User: What surface does the binder cover on this DUF4145 domain-containing protein from Alphaproteobacteria?

Target: MFYPRAASRGPVPTTVPVEIGNDYKEAVEVLPISPKASAALSRRCLQNMLRAKGYKASDLAKEIDLFLADPRLPLDVQTTVDAIRNFGNFSAHPITDNTSLQIIDVEPHEAEWCLDIIEQLFDHFYVKPAETAAKKAALDAKLAAAGKPLSKG

Starting binder, a 76-residue minibinder: DDDDEDFFRILAQILAQEAKKEAKKGKKKSRRRRIFRIIFRIFRRRARNNGGKAAARLWNDFDDFFEDFERRLERR

Expert: It covers a mostly helical face. Binder helix 1 lies across the target's A37, A40 and L41, while helix 2 runs from the target's I33 toward its acidic E29, E26 and D23. All structures and outcomes here are computed, not measured.

User: What does the first round, L15Y+I35E, do to the binder?

Expert: It is predicted to be deleterious. L15 in helix 1 rested on target A37, and I35 in helix 2 on target I33. The variant cannot be placed reliably, perhaps because of added bulk or a charge against a hydrophobic surface.

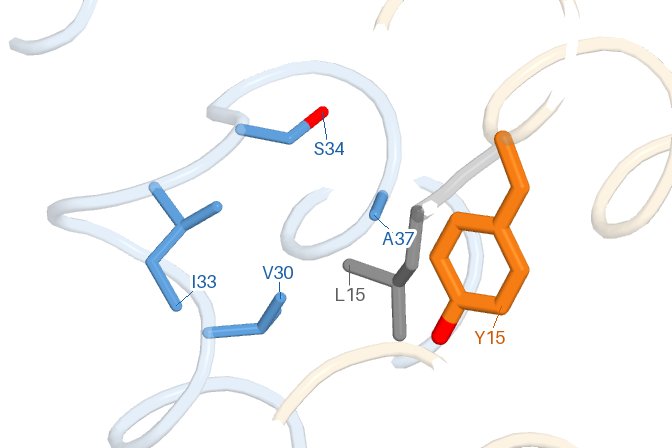
L15Y near target V30, I33 and A37, with the old side chain gray, the new one orange and target residues blue. These views use one predicted model apiece and draw its polar contacts as dashes; a bond that most other predictions lack is treated as absent in the text.

User: What about F7Y+R41D+R46P+N49E?

Expert: This too is predicted to be deleterious, and its pose is uncertain. F7 nestled against target A40, L41, R44 and I95, while binder R41 and R46 paired with target acids. Charge reversal and a helix-breaking proline are plausible causes, though neither is isolated.

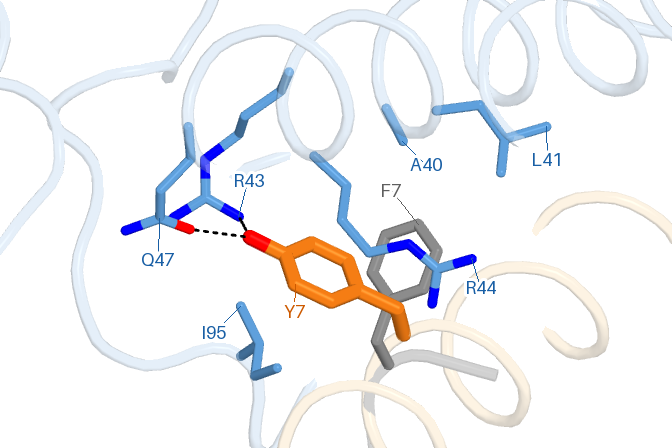
F7Y near target A40, L41, R44 and I95.

User: And I10D+F65Y?

Expert: The pair is predicted to be beneficial and becomes the running best. I10 touched target I95; D10 touches both I95 and T96, and binder F8 gains contact with target R44. Position 65, in helix 3, makes no lasting contact either way. Neither mutation can take sole credit.

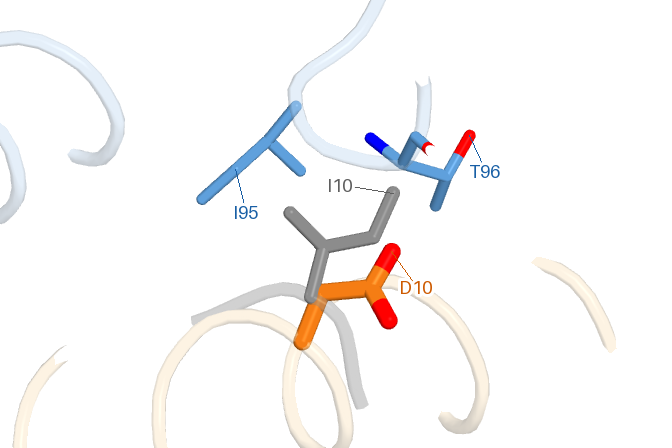
I10D beside target I95 and T96.

User: How does D4W+F8K fare?

Expert: It is predicted to be strongly deleterious, with no dependable pose. D4 formed a salt bridge with target R44, and F8 leaned on that same arginine. Removing the acid and adding a lysine may turn attraction into repulsion.

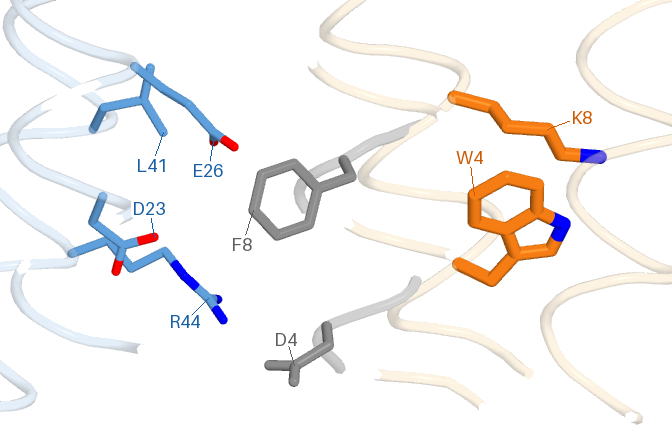
D4W+F8K laid onto the earlier pose, near target L41 and R44.

User: What happens with L11T+R31W?

Expert: The prediction is strongly deleterious. L11 sat against target A37, L41 and I95, whereas R31 only grazed target P32. The binding mode becomes uncertain; a small, polar threonine may suit that hydrophobic patch poorly, though the tryptophan could also matter.

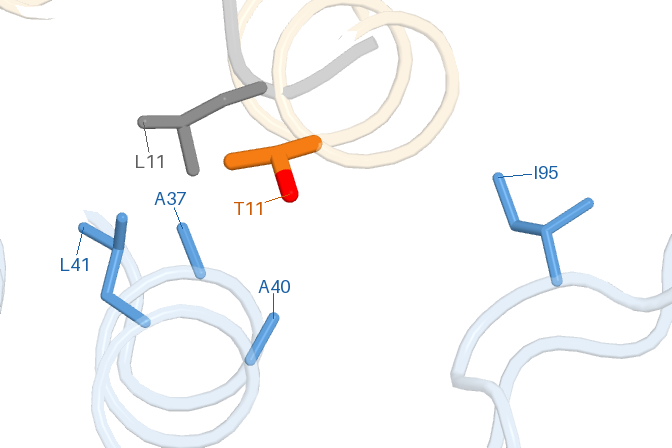
L11T near target A37, L41 and I95.

User: And F7D+L15N+E18K+R46H?

Expert: Together they are predicted to be strongly deleterious, leaving no trustworthy pose. F7 and L15 covered hydrophobic target residues, E18 met target S34, and R46 bridged to target D23 and E26. Making the two nonpolar residues polar is a likely cost.

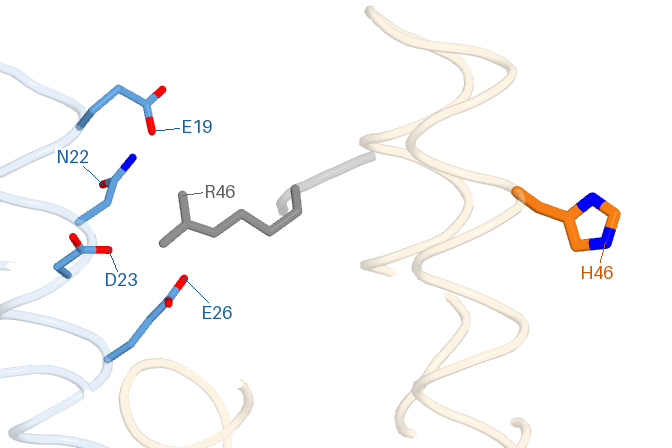
R46H laid onto the earlier pose, near target D23 and E26.

User: What about D3R+F8M+R32L+R46H?

Expert: This set is predicted to be beneficial and is the new running best. H46 gives up its salt bridges but no longer puts an arginine near target R44. M8 only brushes R44, R3 approaches target R51, and L32 makes no stable contact.

The gain may come from rearrangement along helix 2: binder R34 reaches target I33, binder R41 pairs with target E26, and binder R45 trades E26 for target E19.

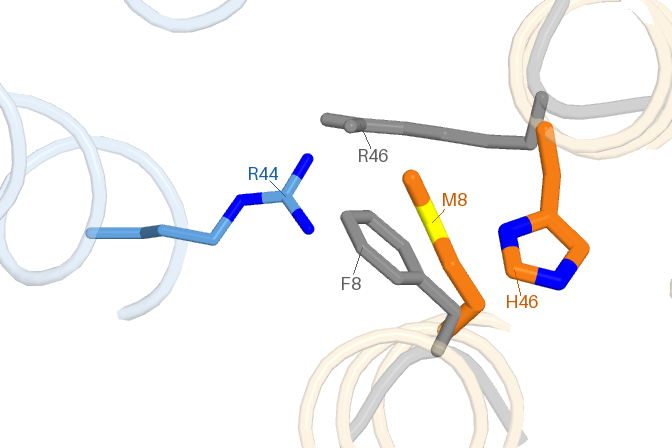
R46H and F8M with target R44, the old binder laid onto the new pose.

User: What does R45S do?

Expert: On its own it is predicted to be strongly deleterious. R45 bridged to target E19 and D23, hydrogen-bonded to the E19 backbone and lay against target N22. Serine, short and uncharged, keeps none of this, and binder N49 also loses its hydrogen bond to E19.

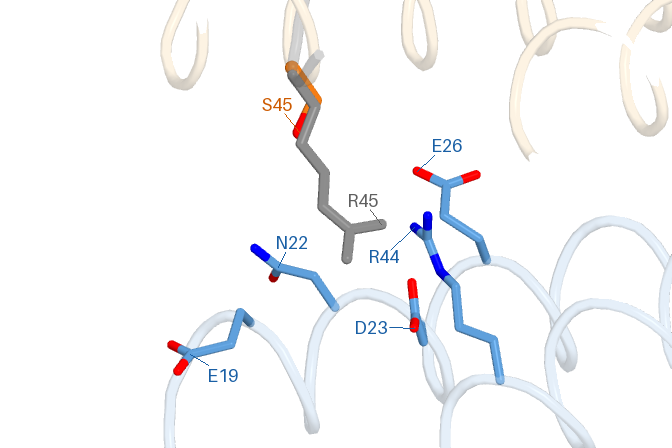
R45S near target E19, N22 and D23.

User: And M8W+D10E?

Expert: These are predicted to be deleterious. W8 makes fuller contact than methionine, against target L41 and R44, and E10 skims target H93 and I95, where D10 by now had no steady partner. However, binder R41 loses its bridge to target E26, which may outweigh the extra packing.

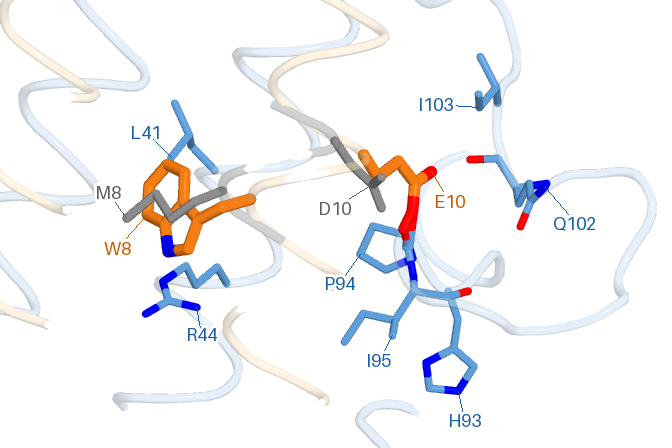
M8W+D10E near target L41, R44, H93 and I95.

User: How about E18H?

Expert: A strongly deleterious effect is predicted. E18, in helix 1, rested on target I33. Histidine keeps that contact, adds a hydrogen bond to the I33 backbone and touches target S34, so the contacts do not explain the loss.

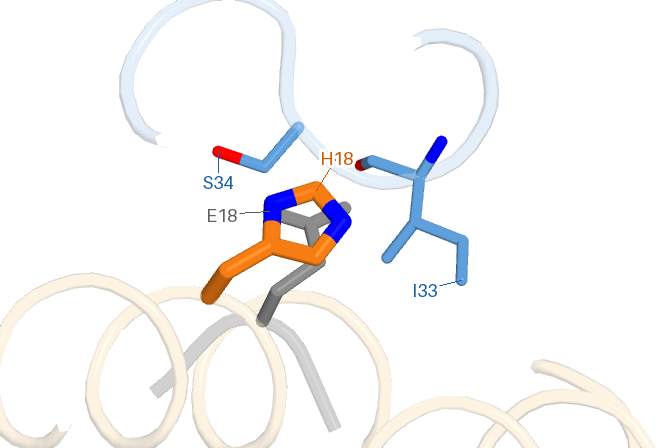
E18H beside target I33 and S34.

User: What comes of M8K+A56R?

Expert: The combination is predicted to be deleterious. K8 loses methionine's light touch on target R44, and position 56 in helix 3 has no steady partner before or after. Binder L15, R34 and R41 lose contacts with target A37, I33 and E26, respectively, suggesting a small shift across the interface.

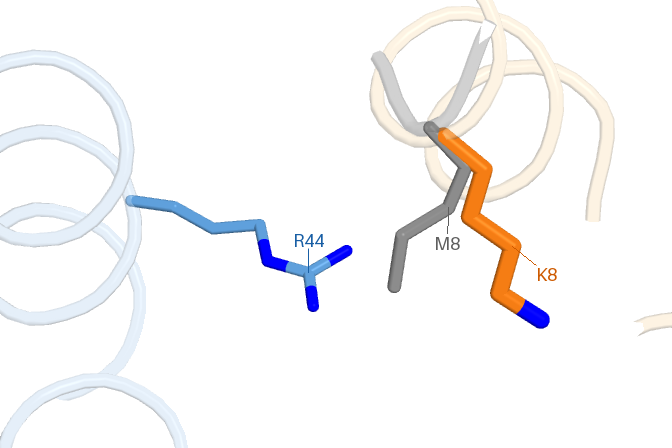
M8K near target R44.

User: And D10Y+I14F+E18L+R45A?

Expert: That is predicted to be strongly deleterious, and no clear pose emerges. I14 fitted against target K36 and A37, where phenylalanine may be too large, and E18 touched target I33. Losing the R45 salt bridges could be enough, judging from R45S.

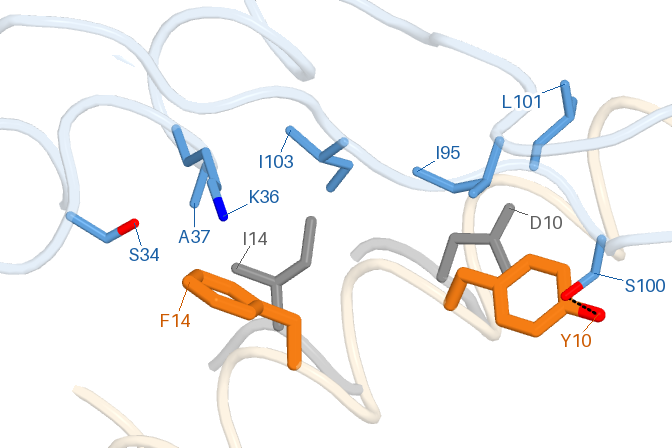
D10Y and I14F near target K36, A37 and I95.

User: What about L11I+R34E+I35V+I38E?

Expert: The outcome is predicted to be deleterious. I11 keeps target L41 but loses A37, and V35 still meets target I33. E34 forfeits arginine's hydrogen bond to the backbone of target E29, while E38 puts a negative charge beside that acid, where isoleucine had packed. Repulsion is a reasonable suspect.

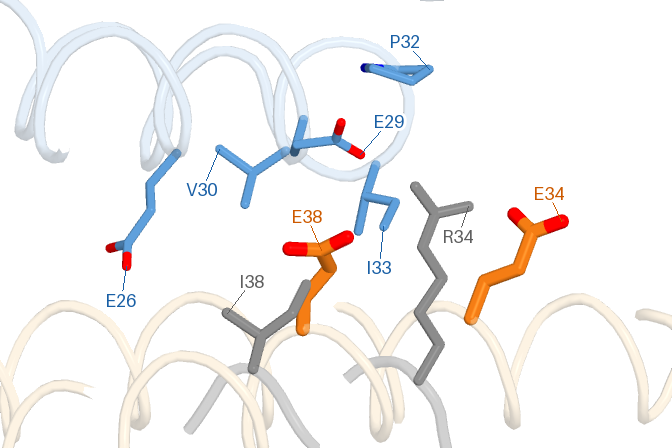
R34E and I38E near target E29, V30 and I33.

User: And I14V+R34S+I38V+L58F?

Expert: It is predicted to be deleterious. V14 only grazes target K36 and A37, S34 loses arginine's hold on target E29 and I33, and V38 exchanges target V30 for I33. F58, like the leucine before it, makes no regular contact. The shorter side chains probably loosen the fit.

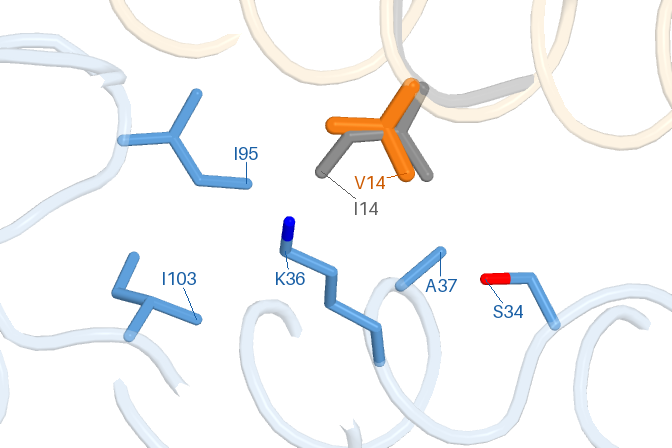
I14V near target S34, K36 and A37.

User: How does D10T+R45Y do?

Expert: It is predicted to be strongly deleterious, with the binder's placement unresolved. D10 had no persistent contact to lose, but tyrosine cannot replace the salt bridges from R45 to target E19 and D23. Together with R45S, this suggests that position needs charge as well as reach.

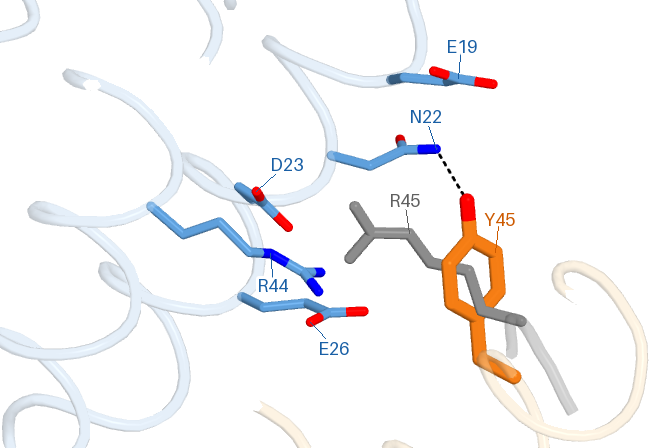
R45Y near target E19, N22 and D23.

User: What about I35R?

Expert: This mutation is predicted to be strongly deleterious. Isoleucine sat on target I33, and with arginine there is no reliable pose. Both charged replacements tried here lose the pose, while valine keeps the contact, which points to a need for a nonpolar side chain.

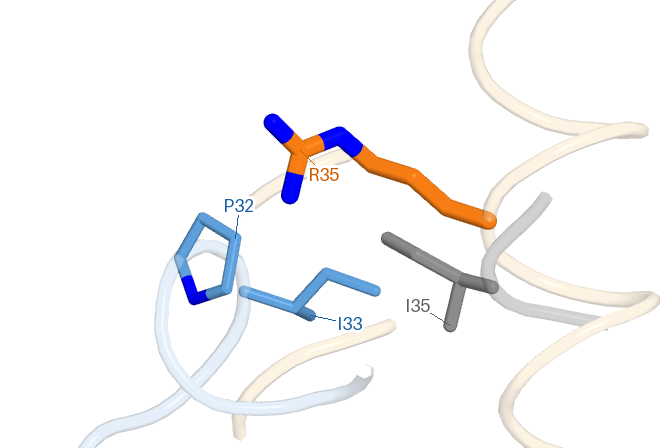
I35R beside target P32 and I33.

User: And R41Y?

Expert: The change is predicted to be strongly deleterious. Binder R41 bridged to target E26 and E29, whereas tyrosine finds no stable partner. Binder R45 also switches from target E19 to E26. This acidic pair appears to need a positive partner of its own.

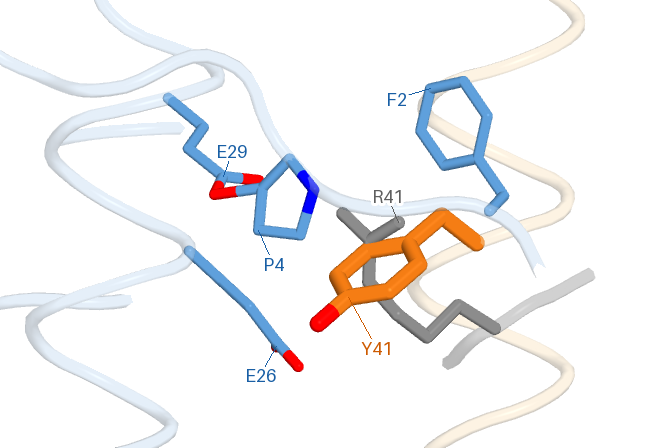
R41Y near target E26 and E29.

User: What does L11I do alone?

Expert: It is predicted to be beneficial and becomes the running best. Leucine pressed on target A37 and L41; isoleucine touches A37, A40 and L41 only lightly, so the contacts offer no clear reason. The result hints that the other mutations were responsible when L11I came with R34E+I35V+I38E.

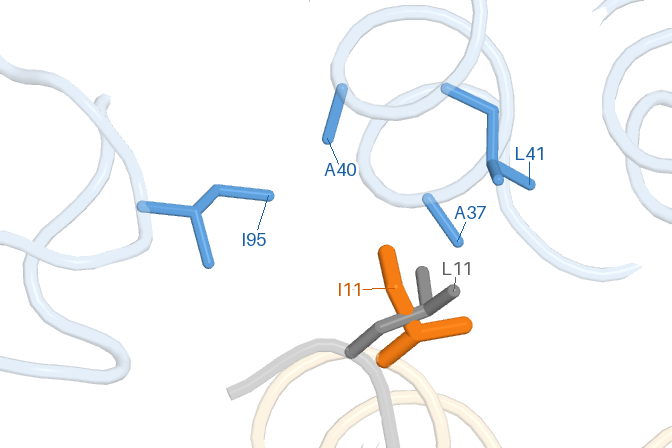
L11I near target A37, A40 and L41.

User: Which design is best overall?

Expert: The one carrying D3R+F8M+I10D+L11I+R32L+R46H+F65Y. It is predicted to be far better than the start, with a confidently modelled interface.

Final binder: DDRDEDFMRDIAQILAQEAKKEAKKGKKKSRLRRIFRIIFRIFRRHARNNGGKAAARLWNDFDDYFEDFERRLERR

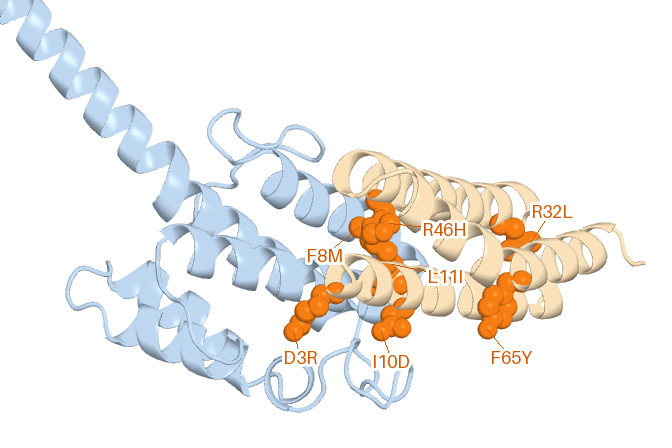
The final complex, with the target pale blue, the binder pale orange and side chains that differ from the start as orange spheres.

User: So what does this target want from a binder?

Expert: The predictions favor arginines facing its acidic stretch: binder R45 for target E19 and D23, R41 for E26, and R34 for E29, with binder N49 hydrogen-bonding to E19. Beside these, they favor nonpolar packing: binder I35 on target I33, I38 and L15 on V30, I14 on K36 and A37, and F7 on A40 and L41, with isoleucine at binder position 11. Binder D4 supplies an acid for target R44.

Single mutations give the clearest support for keeping binder R45, R41, I35 and, less explicably, E18. The predictions argue against charge at binder position 35 and, from combined mutations only, against acids facing target E29, lysine beside target R44 and polar residues on the hydrophobic patch. Extra contacts alone do not ensure better predicted binding.